Student: The target is a gammaproteobacterial toxin of the RelE/ParE family, from a type II toxin-antitoxin system. The site is a helical face with its neighbouring loops and strands, and the binder is an antibody Fv.

Target sequence: MKTVVETENFEKKSNKIWTESEKEDFITWIAVRYKDGDVISGAQGVRKVRWRQGHSGKSGGVRVIYFNYLDDGEVWLLDIYPKNQQDNIKPTDAKKLKGDAK

Starting design: VH: QVQLQQPGAELVKPGASVKLSCKASGYTFTDSDMNWVKQRPGQGLEWIGNINPRYGSTNYNEKFKRKATLTVDTSSSTAYMQLSSLTSDDSAVYYCVRTGYSHLSLDYWGQGTLVTVSA VL: DIVMTQAAPSVSVTPGESVSISCRSSKSFVHRRFGILIYWFLQRPGQSPQLLIYRASNRYSGVPDRFSGSGSGTAFTLRISRVEAEDVGVYYCLQIYGETYTFGAGTKLELK

Computed backbone of the complex, before any changes:
């Protein structure tokens, strides 16, 4: 079970998308399931995972972009966006998010 | 209300396999891991493993890695555990139980399926 | 590997009195965000286990306040005050460590 770190970008965007309770549910889940997200090809190990945007199970949901730092046991939450606004992140953008997060 | 429905009993022969089912309702099936727990008659609880229904990924207790196979069918909200090469040691009640992430806990349990392995 | 030890296989208590049930983990762990991942369950005769205490000291919804959990490090306690007949059963502790769930062997509560 990993320590989860929010970047400033993720914190700002997730606060507009999720209630506090929904965000805590996701953070609890990703701390356990960080290996399950899809690796974004060409993005140096950056991963994406799908999650809900509410309790209703509405189609759309959100995508969360994250990276698992193997050496320090941390999972860094890099970005989040509603699926209905963006289907796929470009690999070059995902790589930049990782680089900018340090 | 959250419910995990399991068949009451399965009678199987030694050396065969059995596939146990756990039908979930009252929550979004893909939001919670499904765990399986073994309890022999008059004995304690043993965690077998779990599955993430969203992605199909599994974690197993090493003791059960070669005994149990966990799968899901998301269209029917049903989790499955297949037990292979059955022996009398596999005679037990098998529970499905979800991981609720609001409390990071095993919060809802099925009623269990009694598996009896006999000739 | 984690070992969870419940040293007492059974405890007896007079109705209306208090009892404590102990659990020891072979490995101490406190998660920075989630705290202590120790859990308590009751299995009444003929029933499935039910969650009582999550993350060491938090009562699950609908659990009476006469149940309380405590402990730190490797030693944990479930306290039951004003024991009632419905409290009879087997109490299990659980630790979540990494991706692994480990139960104790259980402690049977009996009425005198």
């Amino acid at each position: 079970m990993k320590t989860v770190v929010e970047t400033e970008n993720f914190e700002k965007k997730s606060n507009k998308i999720w209630t506090e309770s929904e965000k805590e549910d996701f953070i609890t889940w990703i701390a356990v399931r960080y290996k399950d997200g899809d690796v974004i090809s060409g993005a140096q190990g950056v991963r994406k995972v799908r999650w809900r945007q509410g309790h209703s199970g509405k189609s759309g949901g959100v995508r969360v972009i994250y990276f698992n730092y193997l050496d320090d046991g941390e999972v860094w939450l890099l970005d989040i966006y509603p699926k209905n606004q963006q289907d796929n992140i470009k690999p070059t953008d995902a790589k930049k998010l990782k680089g900018d997060a340090k | 209300q959250v419910q995990l429905q399991q068949p009451g009993a399965e009678l199987v022969k030694p050396g065969a396999s059995v596939k146990l089912s756990c039908k979930a309702s009252g929550y979004t099936f893909t939001d919670s891991d499904m765990n399986w727990v073994k309890q022999r008659p008059g004995q304690g609880l043993e965690w077998i493993g779990n599955i993430n229904p969203r992605y199909g990924s599994t974690n197993y207790n090493e003791k059960f890695k070669r005994k149990a196979t966990l799968t899901v069918d998301t269209s029917s909200s049903t989790a499955y555990m297949q037990l292979s090469s059955l022996t009398s040691d596999d005679s037990a009640v098998y529970y499905c139980v979800r991981t609720g992430y609001s409390h990071l806990s095993l919060d809802y349990w099925g009623q269990g399926t009694l598996v009896t392995v006999s000739a | 590997d984690i070992v969870m030890t419940q040293a007492a296989p059974s405890v007896s208590v007079t109705p209306g009195e208090s009892v404590s049930i102990s659990c020891r983990s072979s490995k101490s762990f406190v998660h920075r965000r989630f705290g202590i991942l120790i859990y308590w369950f009751l299995q009444r005769p003929g029933q499935s286990p039910q969650l009582l205490i999550y993350r060491a000291s938090n009562r699950y919804s609908g659990v009476p306040d006469r149940f309380s959990g405590s402990g730190s490090g490797t030693a944990f306690t479930l306290r039951i005050s004003r024991v009632e007949a419905e409290d009879v059963g087997v109490y299990y502790c659980l630790q979540i460590y990494g991706e692994t769930y480990t139960f104790g062997a259980g402690t049977k509560l009996e009425l005198k």

How should I read the results?

Tutor: Every structure here is predicted, and every binding outcome is computed from those structures rather than measured. Each round makes a swap in the current lead, the best design so far, and is compared with it. Numbering runs sequentially along each chain.

Student: What does heavy-chain Y101N, in CDR-H3, do to the starting design?

Tutor: It is predicted to weaken binding greatly. The tyrosine lies against target T28, W29 and V32, and with asparagine the complex has no reliable predicted arrangement. A small polar amide probably cannot replace the ring's broad surface.

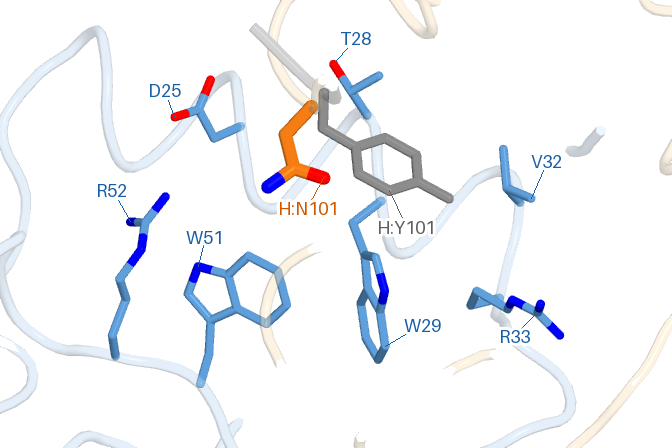
Heavy-chain Y101N is overlaid on the earlier pose, with the old side chain gray, the new one orange, and target residues including T28, W29 and V32 blue. Dashes in these pictures mark polar contacts in a single prediction; the text follows the consensus of the predictions, so the two can differ.

Student: What about light-chain F34R, in CDR-L1?

Tutor: This too is predicted to weaken binding sharply. Phenylalanine rests on target M1, T28 and A31, whereas the arginine variant cannot be placed with confidence. That largely nonpolar patch seems a poor home for a charge.

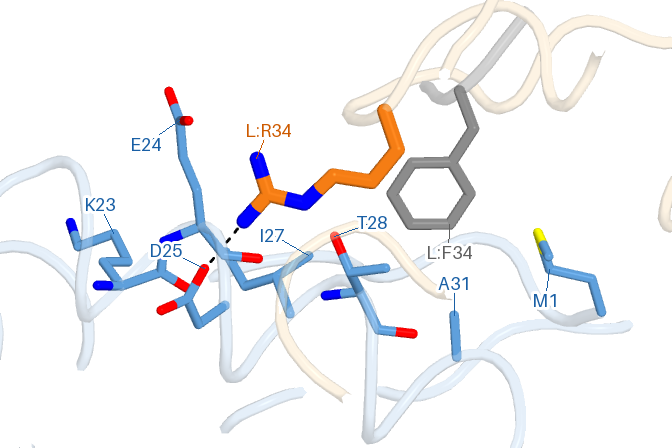
Light-chain F34R is shown with target M1, I27, T28 and A31.

Student: And light-chain G98D, in CDR-L3?

Tutor: Predicted binding is about the same. Both residues only graze target M1. Neighbouring light-chain E99 loses its salt bridge to target K35 at no evident net cost, and the starting design remains the current lead.

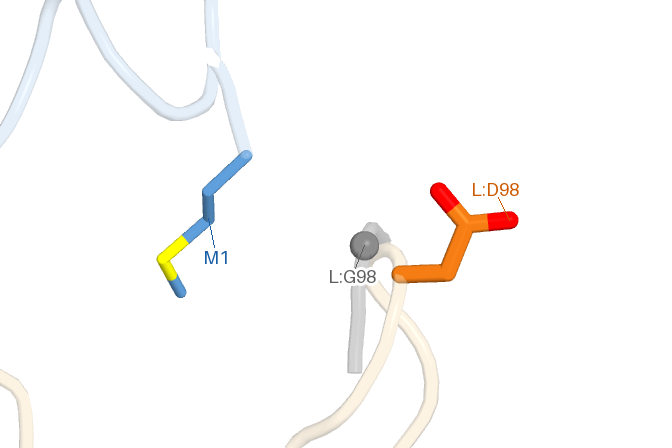
Light-chain G98D appears beside target M1.

Student: How does light-chain L37F, in CDR-L1, fare?

Tutor: It is predicted to strengthen binding greatly, and it becomes the current lead. Leucine touches target M1, while phenylalanine also reaches T28, so the larger ring plausibly fills space beside the helix.

Contacts shift elsewhere too. Heavy-chain S57 gains a hydrogen bond to target R33, and heavy-chain Y101 and H103 settle against target R52 and E24, respectively. Heavy-chain D31 loses its salt bridge to target R52, and heavy-chain N52 and R54 lose their packing against target R33 and W51. The benefit may therefore extend beyond the ring itself.

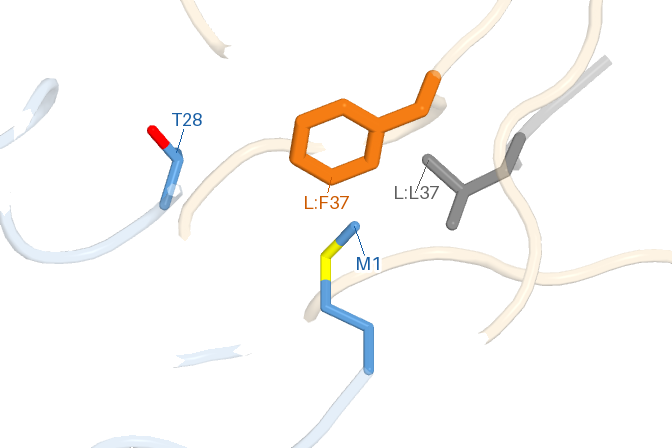
Light-chain L37F is shown with target M1 and T28.

Student: With that swap carried forward, what does light-chain G98D do?

Tutor: Again it leaves predicted binding essentially unchanged, so it is not kept. Glycine skims target M1 and V32, while aspartate hydrogen-bonds to the M1 backbone. Target V32 also trades contact with light-chain E99 for heavy-chain L104. The new bond may only repay the cost of drawing a charged group out of water.

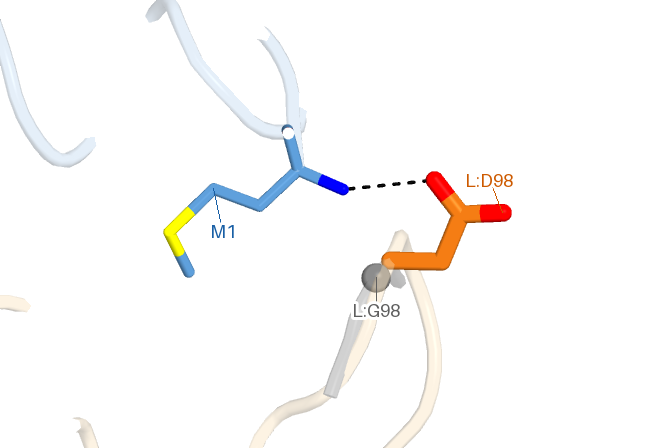
Light-chain G98D is drawn next to target M1.

Student: What happens with light-chain F34I?

Tutor: Binding is predicted to weaken. In the current lead, the ring covers target E24, I27 and T28, and isoleucine loses E24. Heavy-chain H103 also stops packing against target T28, although light-chain R33 picks up target I27. Taken with the arginine result, this suggests a need for both nonpolar character and breadth.

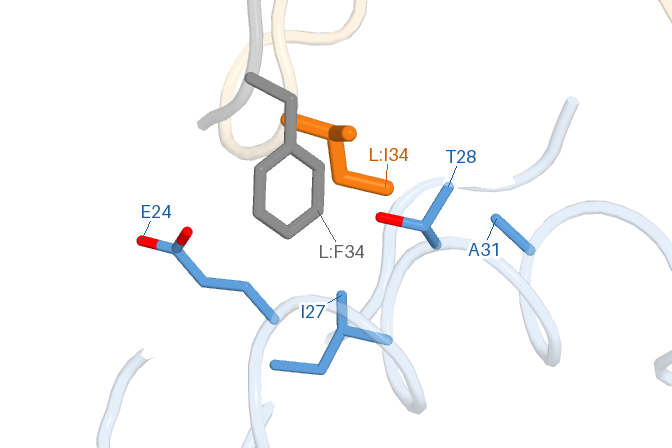
Light-chain F34I is shown with target E24, I27, T28 and A31.

Student: And heavy-chain Y55M, in CDR-H2?

Tutor: That is predicted to weaken binding severely. Tyrosine sits against target D36 and V49 and hydrogen-bonds to the R50 backbone, while methionine merely brushes D36 and D38. Heavy-chain R54 loses its own bond to that backbone, so the rigid tyrosine may help hold this loop against the target's strand.

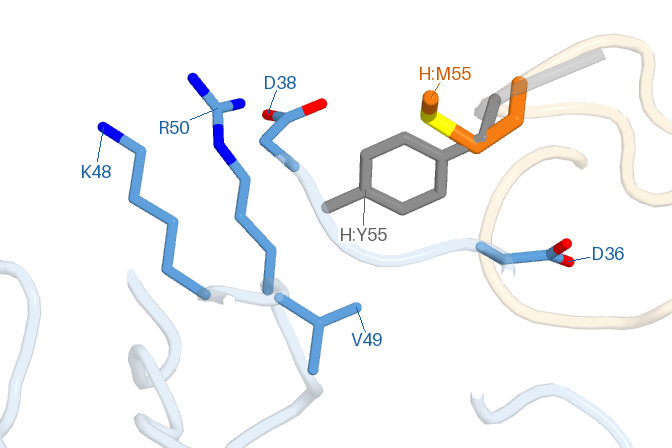
Heavy-chain Y55M appears with target D36, D38, V49 and R50.

Student: What comes of heavy-chain L104F, in CDR-H3?

Tutor: A large weakening of binding is predicted. Leucine nestles against target T28 and W29, and phenylalanine yields no dependable model of the complex. Its flat ring may fit this spot poorly.

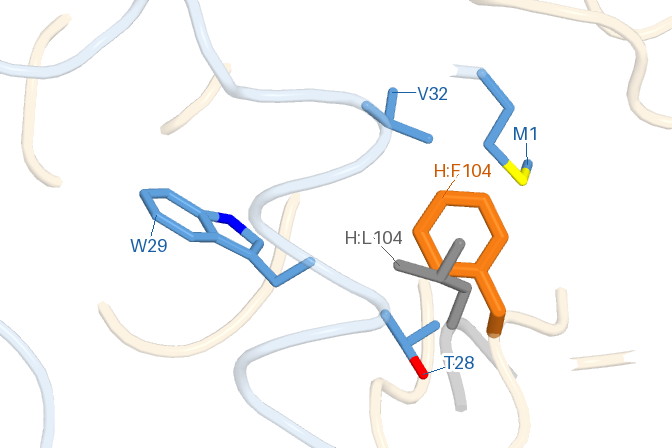
Heavy-chain L104F is shown with target T28, W29 and V32.

Student: How about heavy-chain D33Q, in CDR-H1?

Tutor: The swap is predicted to weaken binding greatly. Aspartate forms a salt bridge with target R33, and with glutamine the antibody's placement becomes uncertain. Losing the negative charge is the likely cause, though the extra length could matter too.

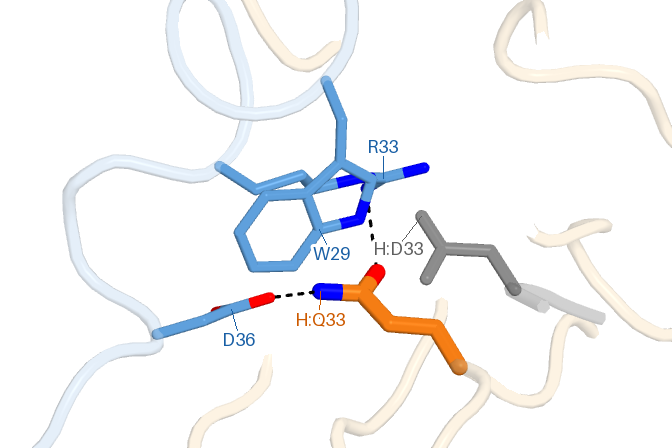
Heavy-chain D33Q is drawn with target W29, R33 and D36.

Student: What does heavy-chain L104V do?

Tutor: It is predicted to weaken binding sharply. No trustworthy arrangement emerges, and valine may be too short to reach target T28 and W29 as leucine does. With both a larger and a smaller nonpolar residue faring badly, shape appears to matter here.

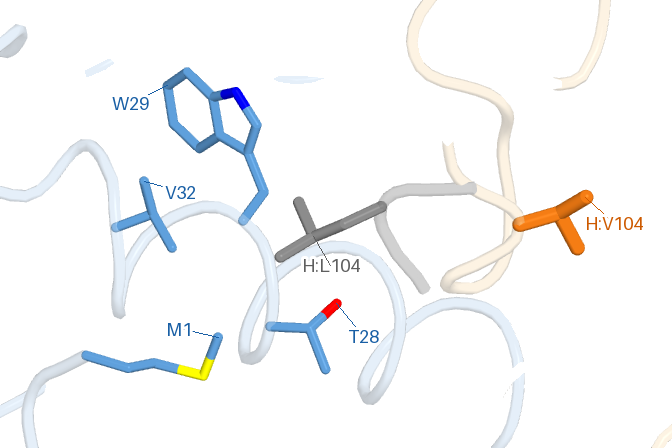
Heavy-chain L104V is overlaid on the earlier pose, near target T28, W29 and V32.

Student: And heavy-chain Y55F?

Tutor: Binding is predicted to weaken greatly. Phenylalanine lacks only tyrosine's hydroxyl, yet the complex can no longer be modelled confidently. That points to the hydrogen bond with the target R50 backbone as important, since a ring alone does not suffice.

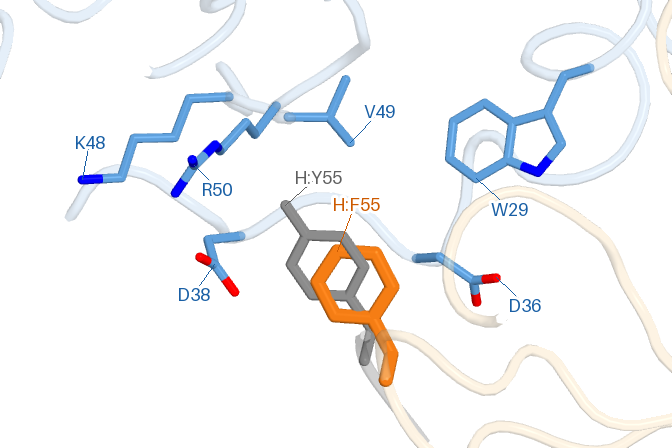
Heavy-chain Y55F is shown with target D36, V49 and R50.

Student: What is the outcome for heavy-chain N59F, in CDR-H2?

Tutor: It is predicted to strengthen binding, and joins light-chain L37F in the current lead. Asparagine hardly reaches target R33, whereas phenylalanine lies against it. Heavy-chain D33 also gains packing on that arginine, while light-chain E99 loses contact with target V32. Aromatic rings pair well with arginine's flat, charged end and its hydrocarbon stem, which may explain the gain.

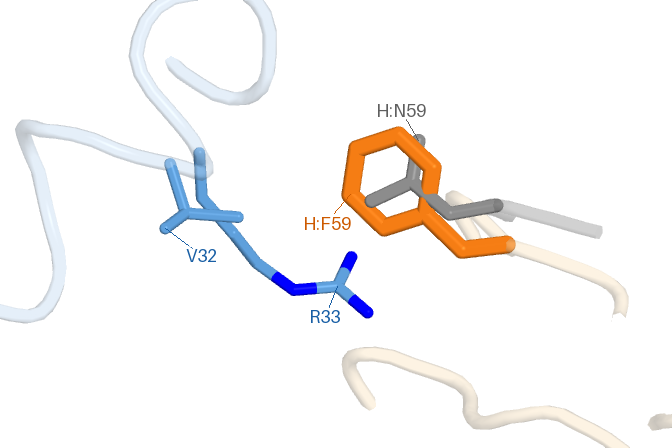
Heavy-chain N59F appears beside target V32 and R33.

Student: What about heavy-chain F59S at the same position?

Tutor: It is predicted to weaken binding by a wide margin. Serine makes only glancing contact with target R33, and heavy-chain D33 loses its packing there too. New contacts of heavy-chain N52 with target D36 and light-chain E99 with target V32 do not compensate. This supports the idea that covering the arginine matters.

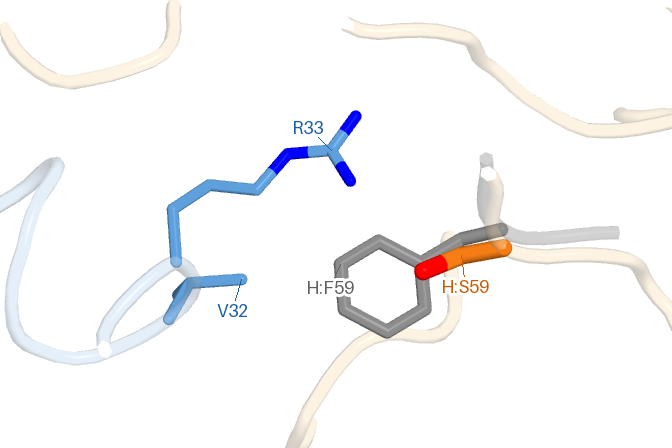
Heavy-chain F59S is shown with target V32 and R33.

Student: How does heavy-chain G100S, in CDR-H3, turn out?

Tutor: Weaker binding is predicted. Glycine just grazes target R52, and serine makes no consistent contact. Heavy-chain D31 loses its backbone hydrogen bond to target R52, and heavy-chain D33 loses its hydrogen bond to target W29 and its packing on target R33. Heavy-chain R54, Y55 and Y101 gain packing, evidently not enough. Glycine may permit a loop shape that positions its neighbours well.

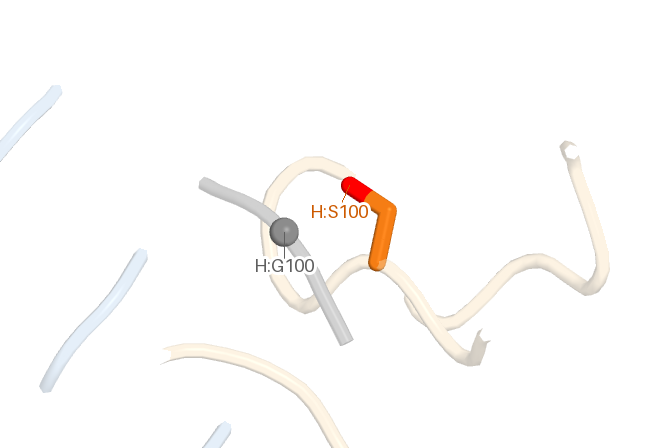
Heavy-chain G100S is shown with no target residue near enough to draw.

Student: And heavy-chain Y55K?

Tutor: This is predicted to weaken binding. Lysine keeps contact with target D36 and adds a salt bridge to D38, while heavy-chain H103 gains a hydrogen bond to target E24. However, packing on target V49 disappears, as do the bonds from heavy-chain positions 54 and 55 to the target R50 backbone. Charge pairing may explain why the loss is milder than for methionine or phenylalanine in the earlier lead.

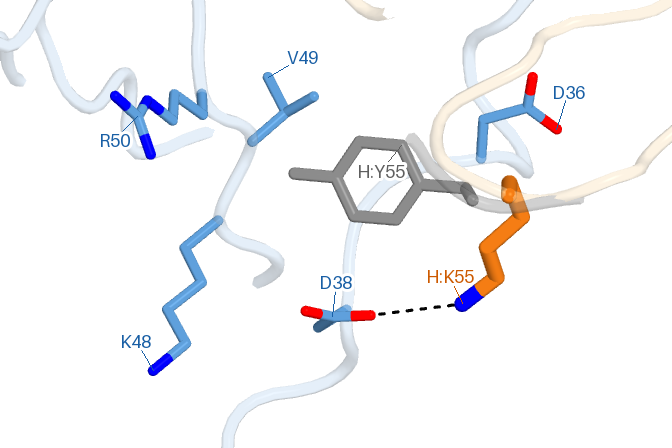
Heavy-chain Y55K is drawn with target D36, D38, V49 and R50.

Student: What does light-chain R33S, in CDR-L1, do?

Tutor: Binding is predicted to weaken. This arginine forms salt bridges with target E6 and E20, while serine has no lasting contact. It presumably lacks both the reach and the charge for that acidic patch.

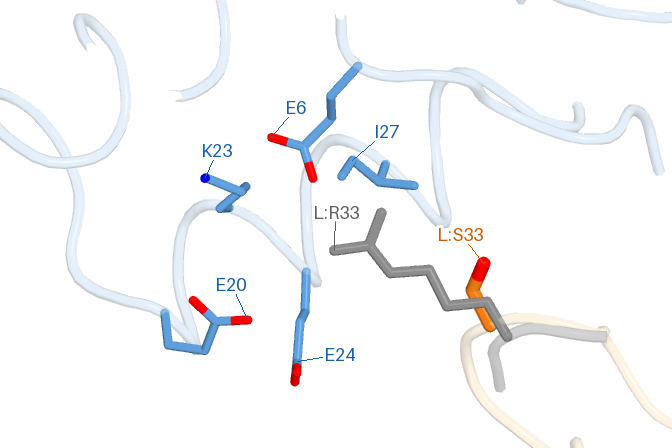
Light-chain R33S appears with target E6, E20 and E24.

Student: What about heavy-chain L104Y?

Tutor: It is predicted to weaken binding. Like leucine, tyrosine rests on target T28 and W29. Heavy-chain H103 loses its packing on target E24, while heavy-chain Y101 gains a backbone hydrogen bond to target R52, so the added bulk may nudge the loop. The contacts do not explain why tyrosine is tolerated better than phenylalanine, and the lead differs between those rounds.

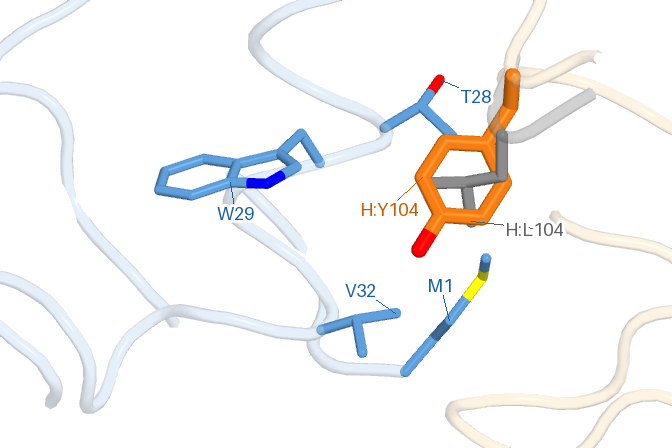
Heavy-chain L104Y is shown with target T28, W29 and V32.

Student: Which design is best overall?

Tutor: The one carrying light-chain L37F/heavy-chain N59F. It is predicted to bind far more strongly than the starting design, and its interface is modelled with confidence.

Final design: VH: QVQLQQPGAELVKPGASVKLSCKASGYTFTDSDMNWVKQRPGQGLEWIGNINPRYGSTFYNEKFKRKATLTVDTSSSTAYMQLSSLTSDDSAVYYCVRTGYSHLSLDYWGQGTLVTVSA VL: DIVMTQAAPSVSVTPGESVSISCRSSKSFVHRRFGIFIYWFLQRPGQSPQLLIYRASNRYSGVPDRFSGSGSGTAFTLRISRVEAEDVGVYYCLQIYGETYTFGAGTKLELK

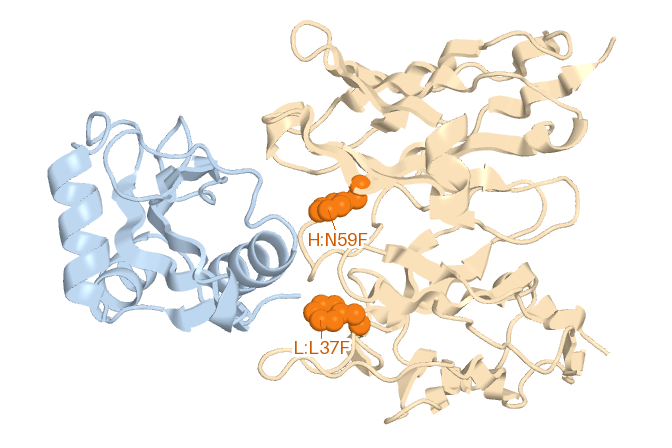
The whole final complex has the target in pale blue and the binder in pale orange, with light-chain L37F/heavy-chain N59F as orange spheres.

Student: So what does this target want from a binder?

Tutor: Around target M1 and the helix at T28, the predictions favor well-fitted nonpolar side chains: phenylalanine at light-chain 34 and 37, and leucine at heavy-chain 104. At target R33, they favor the negative charge of heavy-chain D33 together with the ring of heavy-chain F59. They also favor tyrosine at heavy-chain 55 to bond with the target R50 backbone, tyrosine at heavy-chain 101, which ends up against target R52, and arginine at light-chain 33 facing target E6 and E20. Heavy-chain 100 does better as glycine than as serine.

They argue against trading interface rings for small polar or charged residues, removing the hydroxyl of heavy-chain Y55, neutralizing heavy-chain D33 or light-chain R33, and resizing heavy-chain L104. Added bulk is favored where it makes new packing, as at light-chain 37 and heavy-chain 59, while an extra hydrogen bond, as at light-chain 98, need not improve predicted binding.